The surface this binder covers runs along two long helices of a DUF2730 family protein from an unclassified Novosphingobium, and across the turn between them. It is a largely hydrophobic stripe with acidic and polar residues along its edges. The binder, a 92-residue minibinder, lays two helices of its own against it.

Target sequence: MPSSLLNIMIDLWPIISAITPILFGAGFLYLRTQFPTKADFDSLARTVGDLANRLTATTTAVDHLAQEQDSAPTRIQLMEKIAAVDARVSGVERGLGSIERQLNSTNDYLKILVDRGLDR

Starting binder sequence: RLRRIRRRIRRLIRRIVRLVERINRYAEYTNKKAQKLVKKIQKLVKKTKGFGPRNSKLVKKLEDIVKRMQKKQKRIDKASAAQRRLVAALKA

A model of the two together, with the target as the first chain:
């Protein structure tokens, strides 16, 4: 008697058809929120560019300080320039920390994908 | 139907892998520049030591800067290497 199977399919079809787009949409939104969008990636590219510029500028500042030491600077002048280098390095450290956090967050997400897709 | 869903999931995973590989390249690029900076600061440490012991506080400050940078670089290298292994596992 296939009538109970047919009735089950008919009764479940509206539920399945309503739930399916919700699950697909929720899964897609979840993956989107876990992973950078194009706008997030453009923001990351700007952050990396800014960090690269700060790294280059800090490297140049250190080179100039090394050259200035050949002129036997006063201790106060040297203290000021080293403090300036320290401040520049702190900015660099924050930028590198941002990249580290992105790597760790992305790695946590990838571990889930690997675990679900493969035996370990 | 089921093949279609599987194909869409595989496309999504490939897109994720491409974006992740780009993040990893950014991390390597910035870490390479950071290594150049660390080397320059290490030269500055040697020069500052050359002015005699009266600058020992300044040398300590520069050595602390090097230590902090190297620690951050090591963390990034470790996370980057882990990411490359995970990407390779996903491609398999």
């Amino acid at each position: 008697m296939p009538s109970s199977l047919l009735n089950i399919m008919i009764d479940l079809w509206p539920i399945i058809s309503a739930i399916t787009p919700i699950l697909f949409g929720a899964g897609f939104l979840y993956l989107r929120t876990q992973f950078p969008t194009k706008a997030d990636f453009d923001s990351l590219a700007r952050t990396v560019g800014d960090l690269a510029n700060r790294l280059t500028a800090t490297t140049t500042a250190v080179d100039h300080l090394a050259q200035e030491q050949d002129s036997a600077p006063t201790r106060i002048q040297l203290m000021e320039k080293i403090a300036a280098v320290d401040a520049r390095v702190s900015g660099v450290e924050r930028g590198l920390g941002s990249i580290e956090r992105q790597l760790n967050s992305t790695n946590d997400y990838l571990k889930i994908l690997v675990d679900r897709g493969l035996d370990r | 139907r089921l093949r279609r869903i599987r194909r869409r999931i595989r496309r999504l995973i490939r897109r994720i892998v491409r974006l992740v590989e780009r993040i990893n390249r950014y991390a390597e690029y910035t870490n390479k520049k950071a290594q150049k900076l660390v080397k320059k600061i290490q030269k500055l440490v040697k020069k500052t030591k050359g002015f005699g012991p009266r600058n020992s506080k300044l040398v300590k400050k520069l050595e602390d800067i090097v230590k902090r940078m190297q620690k951050k670089q090591k963390r990034i290298d470790k996370a980057s290497a882990a990411q490359r292994r995970l990407v390779a596992a996903l491609k398999a």

Every structure and outcome here is computed, with nothing measured in a laboratory. Each candidate makes mutations in the running best, which at first is the starting binder, and they carry forward only if the candidate is predicted to bind better.

If I23Q and K57E are made, does predicted binding to the target suffer? No, it holds steady. In the binder's first helix, Q23 keeps the isoleucine's contact with target L44, reaches target L103 and hydrogen-bonds to target T106. In the second helix, E57 forms a salt bridge with target R75, where the lysine has no lasting partner. The added contacts bring no clear gain.

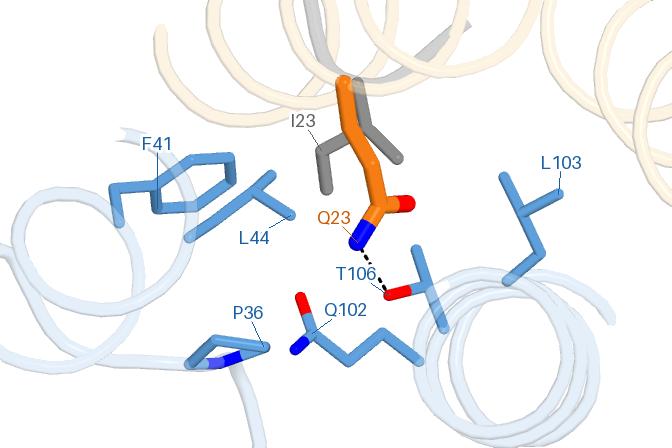
Binder mutation I23Q is shown near target L44, L103 and T106, with the old side chain gray, the new one orange and target residues blue. These views use one predicted model apiece and draw its polar contacts as dashes; a bond that most other predictions lack is treated as absent in the text.

True or false: with L37T, K47L and L86Q, the binder is no longer expected to bind as well as the running best? True, it fares far worse, and the prediction cannot place it reliably. In the running best, binder L37 rests on target L55, T58 and T59, binder K47 pairs with target D70, and binder L86 lies against target N107, L110 and K111. Removing a charge pair while making hydrophobic contacts polar may explain the drop, but no single mutation can be blamed.

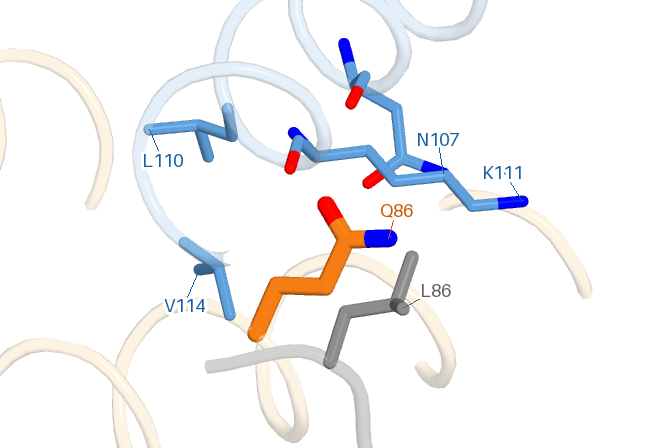
Binder mutation L86Q is shown with target N107, L110, K111 and V114.

What is your best estimate: do A34E and K72V strengthen, weaken or preserve binding? They weaken it, by this prediction. Binder K72 lies along target L96 and G97 and forms a salt bridge with target E100, whereas the short, uncharged valine keeps only L96. Binder E34 brings an acid against that same leucine, which the alanine only grazes. Either the lost pairing or a charge in oily surroundings could be responsible.

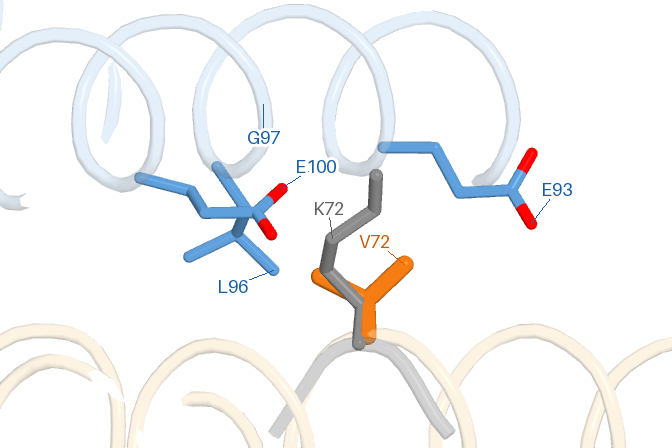
Binder mutation K72V appears beside target L96, G97 and E100.

The candidate with I5L, K40R and L44V is a better binder than the running best in the prediction: agree or disagree? Agree, and it becomes the running best. Binder R40 keeps the lysine's salt bridge with target D63 while its packing shifts from target T59 to V62. The smaller binder V44 stays on target L65 and A66 but leaves V62. Binder position 5 has no stable contact either way. These modest shifts do not clearly explain the gain.

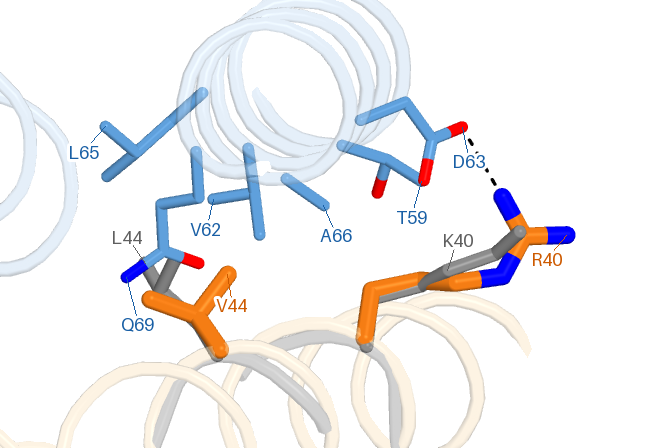
Binder mutations L44V and K40R are drawn with target V62, D63, L65 and A66.

Would modelled binding suffer with K33L, A79K and Q83R? Yes, severely. Binder L33 still touches target A52 and L55 but cannot make the lysine's hydrogen bond to target T56. Binder K79 adds contacts with target E100 and N104, while binder position 83 leaves target N107 to hydrogen-bond with target T106 and the L103 backbone. The lost bond, or crowding by long positive side chains a turn apart, may outweigh the additions.

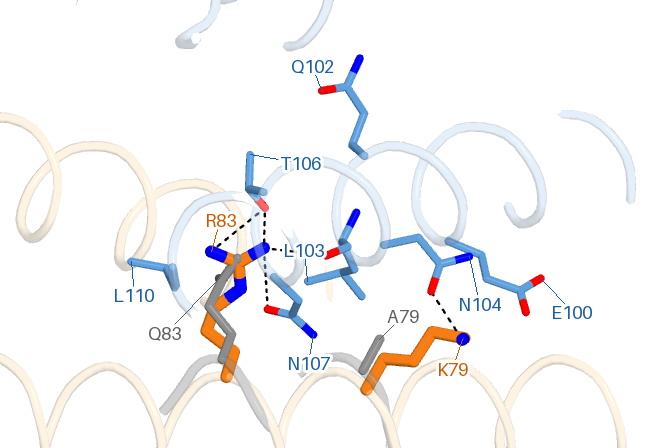
Binder mutations A79K and Q83R appear among target E100, L103, N104, T106 and N107.

Is it true that with F51K and A92N, predicted binding falls below that of the running best? No, it improves, and both mutations carry forward. At the end of the binder's first helix, F51 simply rests on target Q69. Lysine keeps that contact and adds a hydrogen bond to the Q69 backbone, which plausibly suits this polar spot. Binder M69 also gains target L96. The binder's terminal position 92 makes no lasting contact, though its contribution cannot be separated out.

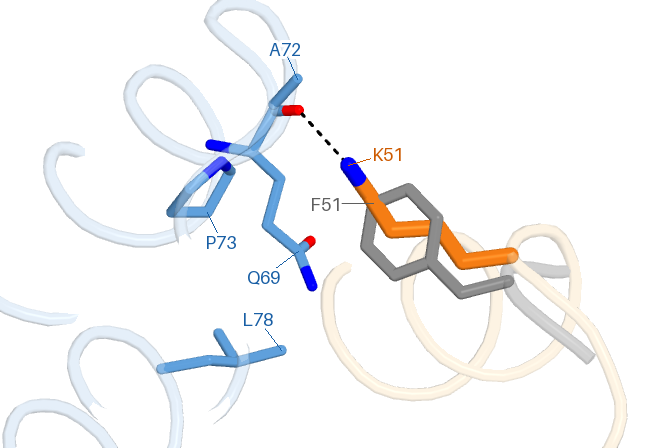
Binder mutation F51K is shown with target Q69, A72, P73 and L78.

Would you expect L58A and L86Y to strengthen, weaken or preserve binding? They are predicted to preserve it. Shortening binder L58 gives up target M79 and I82 and retains L78. Binder Y86 covers target N107, L110 and K111 just as the leucine does. Both sites seem tolerant, unless their effects cancel.

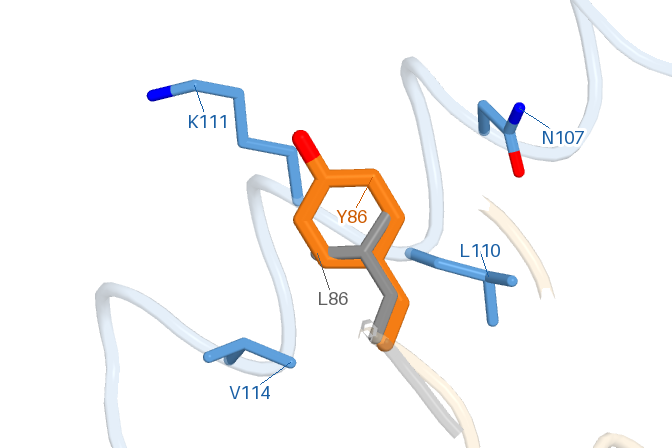
Binder mutation L86Y is drawn beside target N107, L110 and K111.

Do you agree that I23Q with L58A makes a better predicted binder than the running best? The prediction disagrees, putting them about equal. Binder Q23 keeps target L44 and L103 and trades Q102 for a hydrogen bond to T106, while binder A58 again holds only target L78. Each mutation has now appeared with different companions without a clear effect, suggesting both are tolerated.

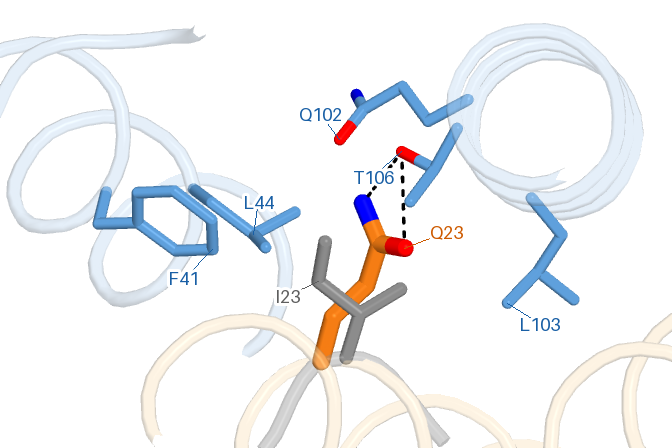
Binder mutation I23Q appears with target L44, Q102, L103 and T106.

If I65M, R75K and L86Y are made, does computed binding suffer? No, it stays level. The flexible binder M65 adds target V85 to the isoleucine's D86 and V89, and binder Y86 extends to target V114. Binder K75 still touches target E100 but lacks the arginine's salt bridge, and binder Q83 loses target N107. The gains and losses may balance, or each may matter little.

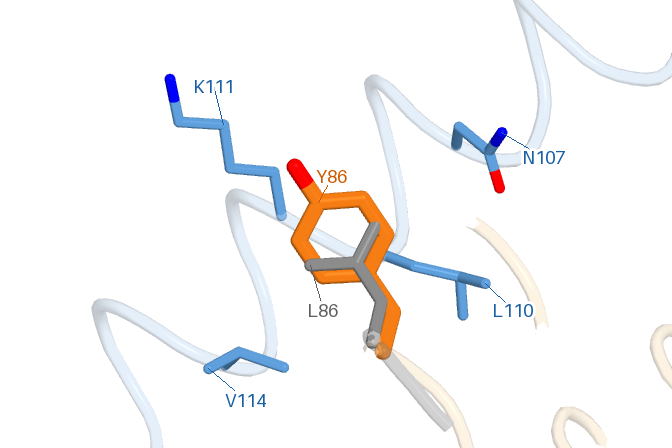
Binder mutation L86Y is shown near target N107, L110, K111 and V114.

True or false: L19R, R54G and I65M leave predicted binding weaker than that of the running best? False, it is about as good. Binder position 19 leaves target F41, with the arginine touching target T37 and hydrogen-bonding to the P36 backbone. In the binder's loop, G54 removes a positive charge near target R75 and keeps the backbone hydrogen bond to it, which needs no side chain. Binder M65 again adds target V85.

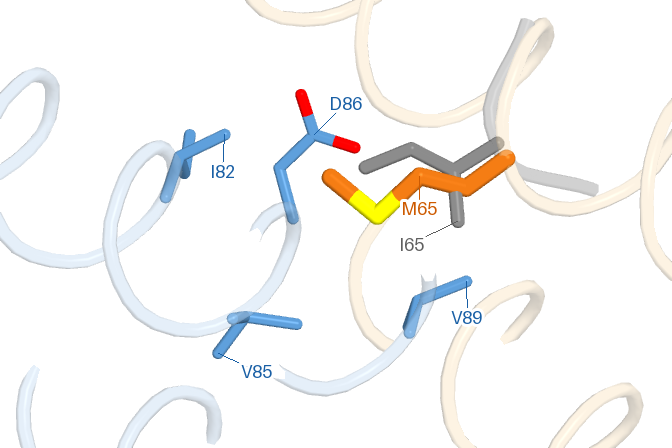
Binder mutation I65M is drawn with target V85, D86 and V89.

By your estimate, do L19Y, K47R and R75N strengthen, weaken or preserve binding? They preserve it, as modelled. The larger binder Y19 keeps target F41, adds P36, D40 and L44, and hydrogen-bonds to target Q102. Binder R47 retains the lysine's salt bridge with target D70 and its hydrogen bond to the target's A66 backbone. Neutral binder N75 touches target E100 without a salt bridge, so that pairing again looks dispensable.

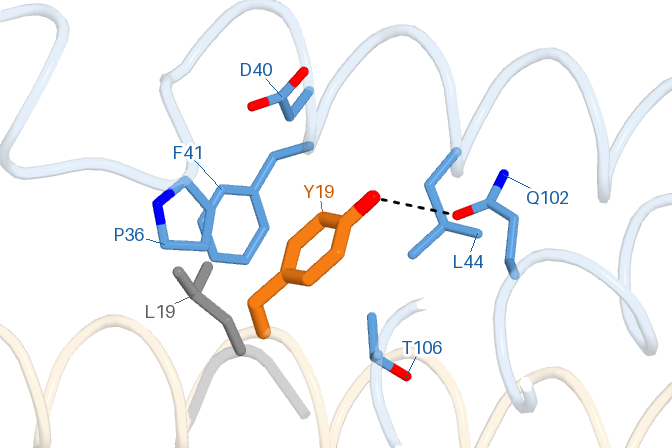
Binder mutation L19Y appears among target P36, D40, F41, L44 and Q102.

The candidate with L37N, K47V and R75S is predicted to bind better than the running best: agree or disagree? Disagree, its predicted binding is far worse. Binder N37 hydrogen-bonds to target L55 and T59, replacing a leucine that packs against target T58 and T59. Binder V47 keeps target Q69 but loses the bonds to A66 and D70, and binder S75 scarcely reaches target E100. As in the earlier candidate with L37T and K47L, a polar 37 and an uncharged 47 accompany a large loss, which implicates the pair without separating them.

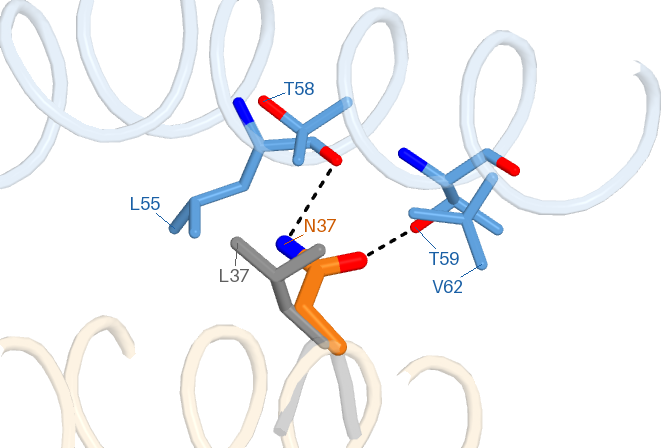
Binder mutation L37N is shown with target L55, T58, T59 and V62.

Would Y26L, T30L and M69L harm predicted binding? No, it holds about even. Binder L26 keeps target V48 and exchanges L44 for F41. Binder L30 spreads beyond the threonine's partner, target L51, onto V48, A52 and I99. Binder L69 keeps target V89 but drops V92 and L96, so hydrophobic packing seems merely redistributed. Binder K72 also loses its salt bridge with target E100, a reason for caution in blaming that bridge for the earlier K72V result.

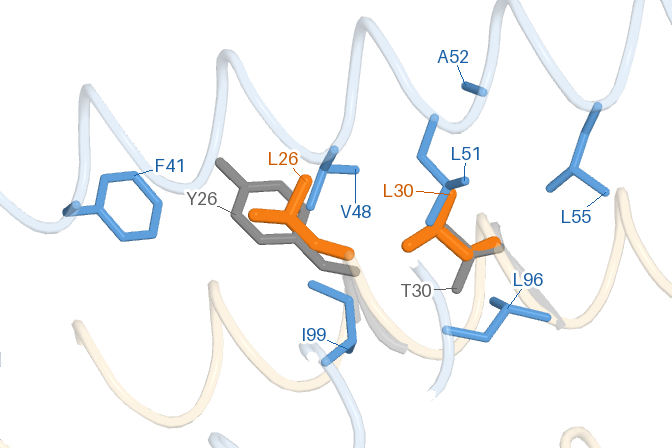
Binder mutations T30L and Y26L are drawn with target F41, V48, L51, A52 and I99.

Is it true that with L12E, I41V and S80F, modelled binding no longer matches the running best? Yes, it falls far short. Binder position 12 loses a glancing contact with target Q34, and binder V41 keeps the isoleucine's partner, target V62. Binder F80 presses on target L103, which the serine only brushes, while binder A27 loses L103 and binder Y26 loses target L44. The bulky ring may disturb the fit, but the contacts do not settle the cause.

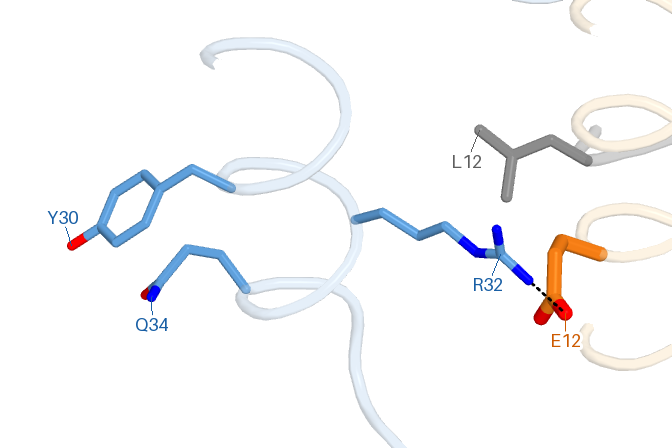
Binder mutation L12E appears near target Y30, R32 and Q34.

What would you estimate for R8S, R40N and Q83E: stronger, weaker or unchanged binding? Much weaker, by this prediction, with no dependable bound arrangement. In the running best, binder R40 pairs with target D63, binder Q83 hydrogen-bonds to target N107, and binder R8 has no regular partner. Asparagine cannot form that salt bridge, and every mutation here makes the binder less positive, which may suit this acid-lined surface poorly.

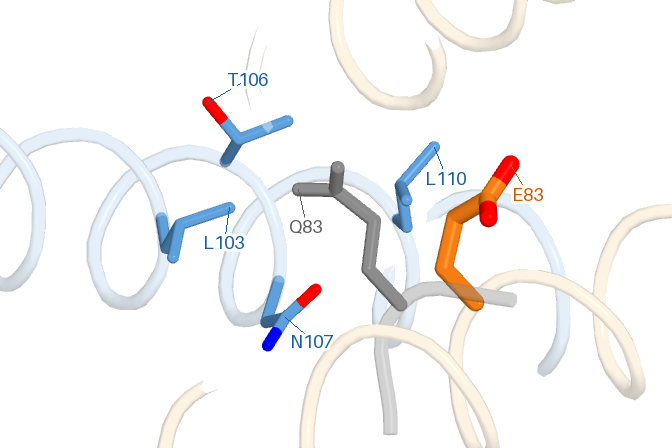
Binder mutation Q83E is overlaid on the running best's pose, with target L103, T106, N107 and L110.

Do you agree that I9Q, R15S and L86R improve on the running best's predicted binding? They do not, as it comes out about equal. Binder positions 9 and 15 have little or no target contact before or after. Binder R86 loses the leucine's contact with target N107 but stays on L110 and K111, perhaps because arginine's hydrocarbon stem can stand in for leucine.

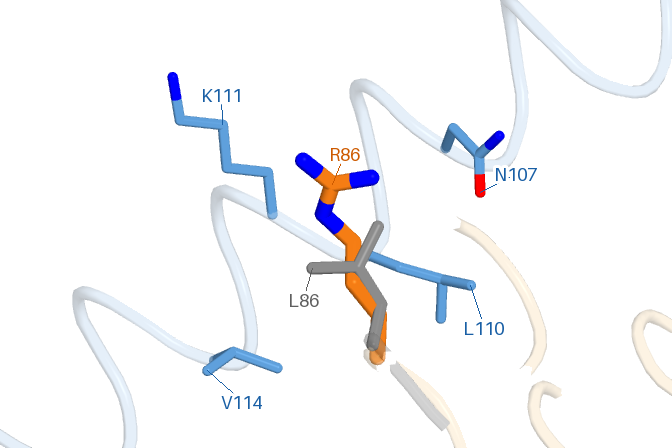
Binder mutation L86R is shown beside target N107, L110 and K111.

If I9V, I16L and A79S are made, is binding expected to suffer? No, it is expected to hold steady. Binder V9 only skims target F28, and binder position 16 moves from target Y109 and L113 to F35 and L110, another hydrophobic patch. Binder S79 remains small, keeps the alanine's contacts with target L103 and N107, and adds a hydrogen bond to target N104.

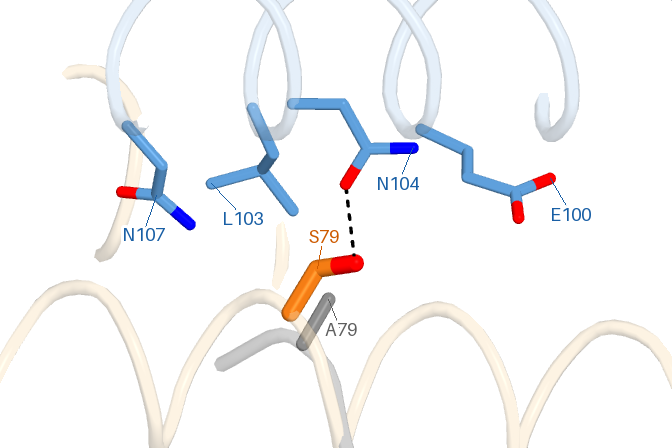
Binder mutation A79S is drawn with target L103, N104 and N107.

The best design overall carries I5L, K40R, L44V, F51K and A92N. It is predicted to bind better than the starting binder, with a confidently modelled interface.

Final binder sequence: RLRRLRRRIRRLIRRIVRLVERINRYAEYTNKKAQKLVKRIQKVVKKTKGKGPRNSKLVKKLEDIVKRMQKKQKRIDKASAAQRRLVAALKN

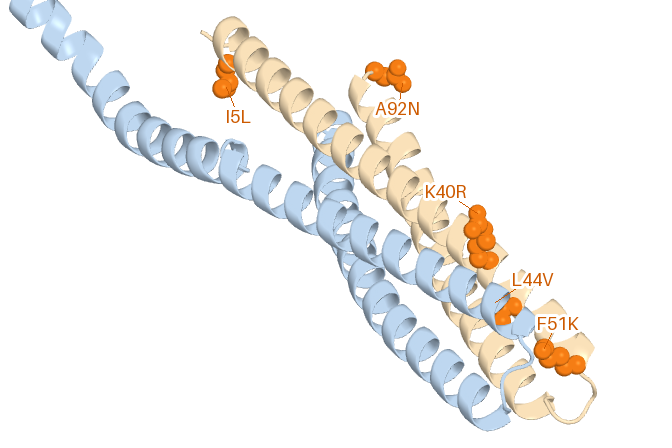
The whole final complex shows the target in pale blue and the binder in pale orange, with side chains that differ from the start as orange spheres.

The predictions favor a binder that follows the target's hydrophobic stripe with nonpolar side chains. Binder I16, V20, Y26, L37, I41 and V44 supply these on the first helix, and L62, I65, M69, I76 and L90 on the second, though several are never varied. Along the edges, positive binder residues meet target acids: R40 with D63, lysine or arginine at 47 with D70, K61 and R68 with D86, and K72 with E100. The favored design also has hydrogen-bonding side chains at binder 33, 51 and 83, facing target T56, Q69 and N107, and small ones at binder 79 and 80 beside target L103. Binder positions 19, 23, 58 and 75 appear more forgiving, and 86 accepts tyrosine or arginine.

Because the mutations come in groups, the things to avoid are inferences: a polar residue at binder 37, loss of positive charge at 40 or 47, an acid at 34, bulk at 79 or 80, and a charge at 83. Extra contacts often leave predicted binding unchanged, so the predictions favor keeping the close fit and matched charges over simply touching more of the target.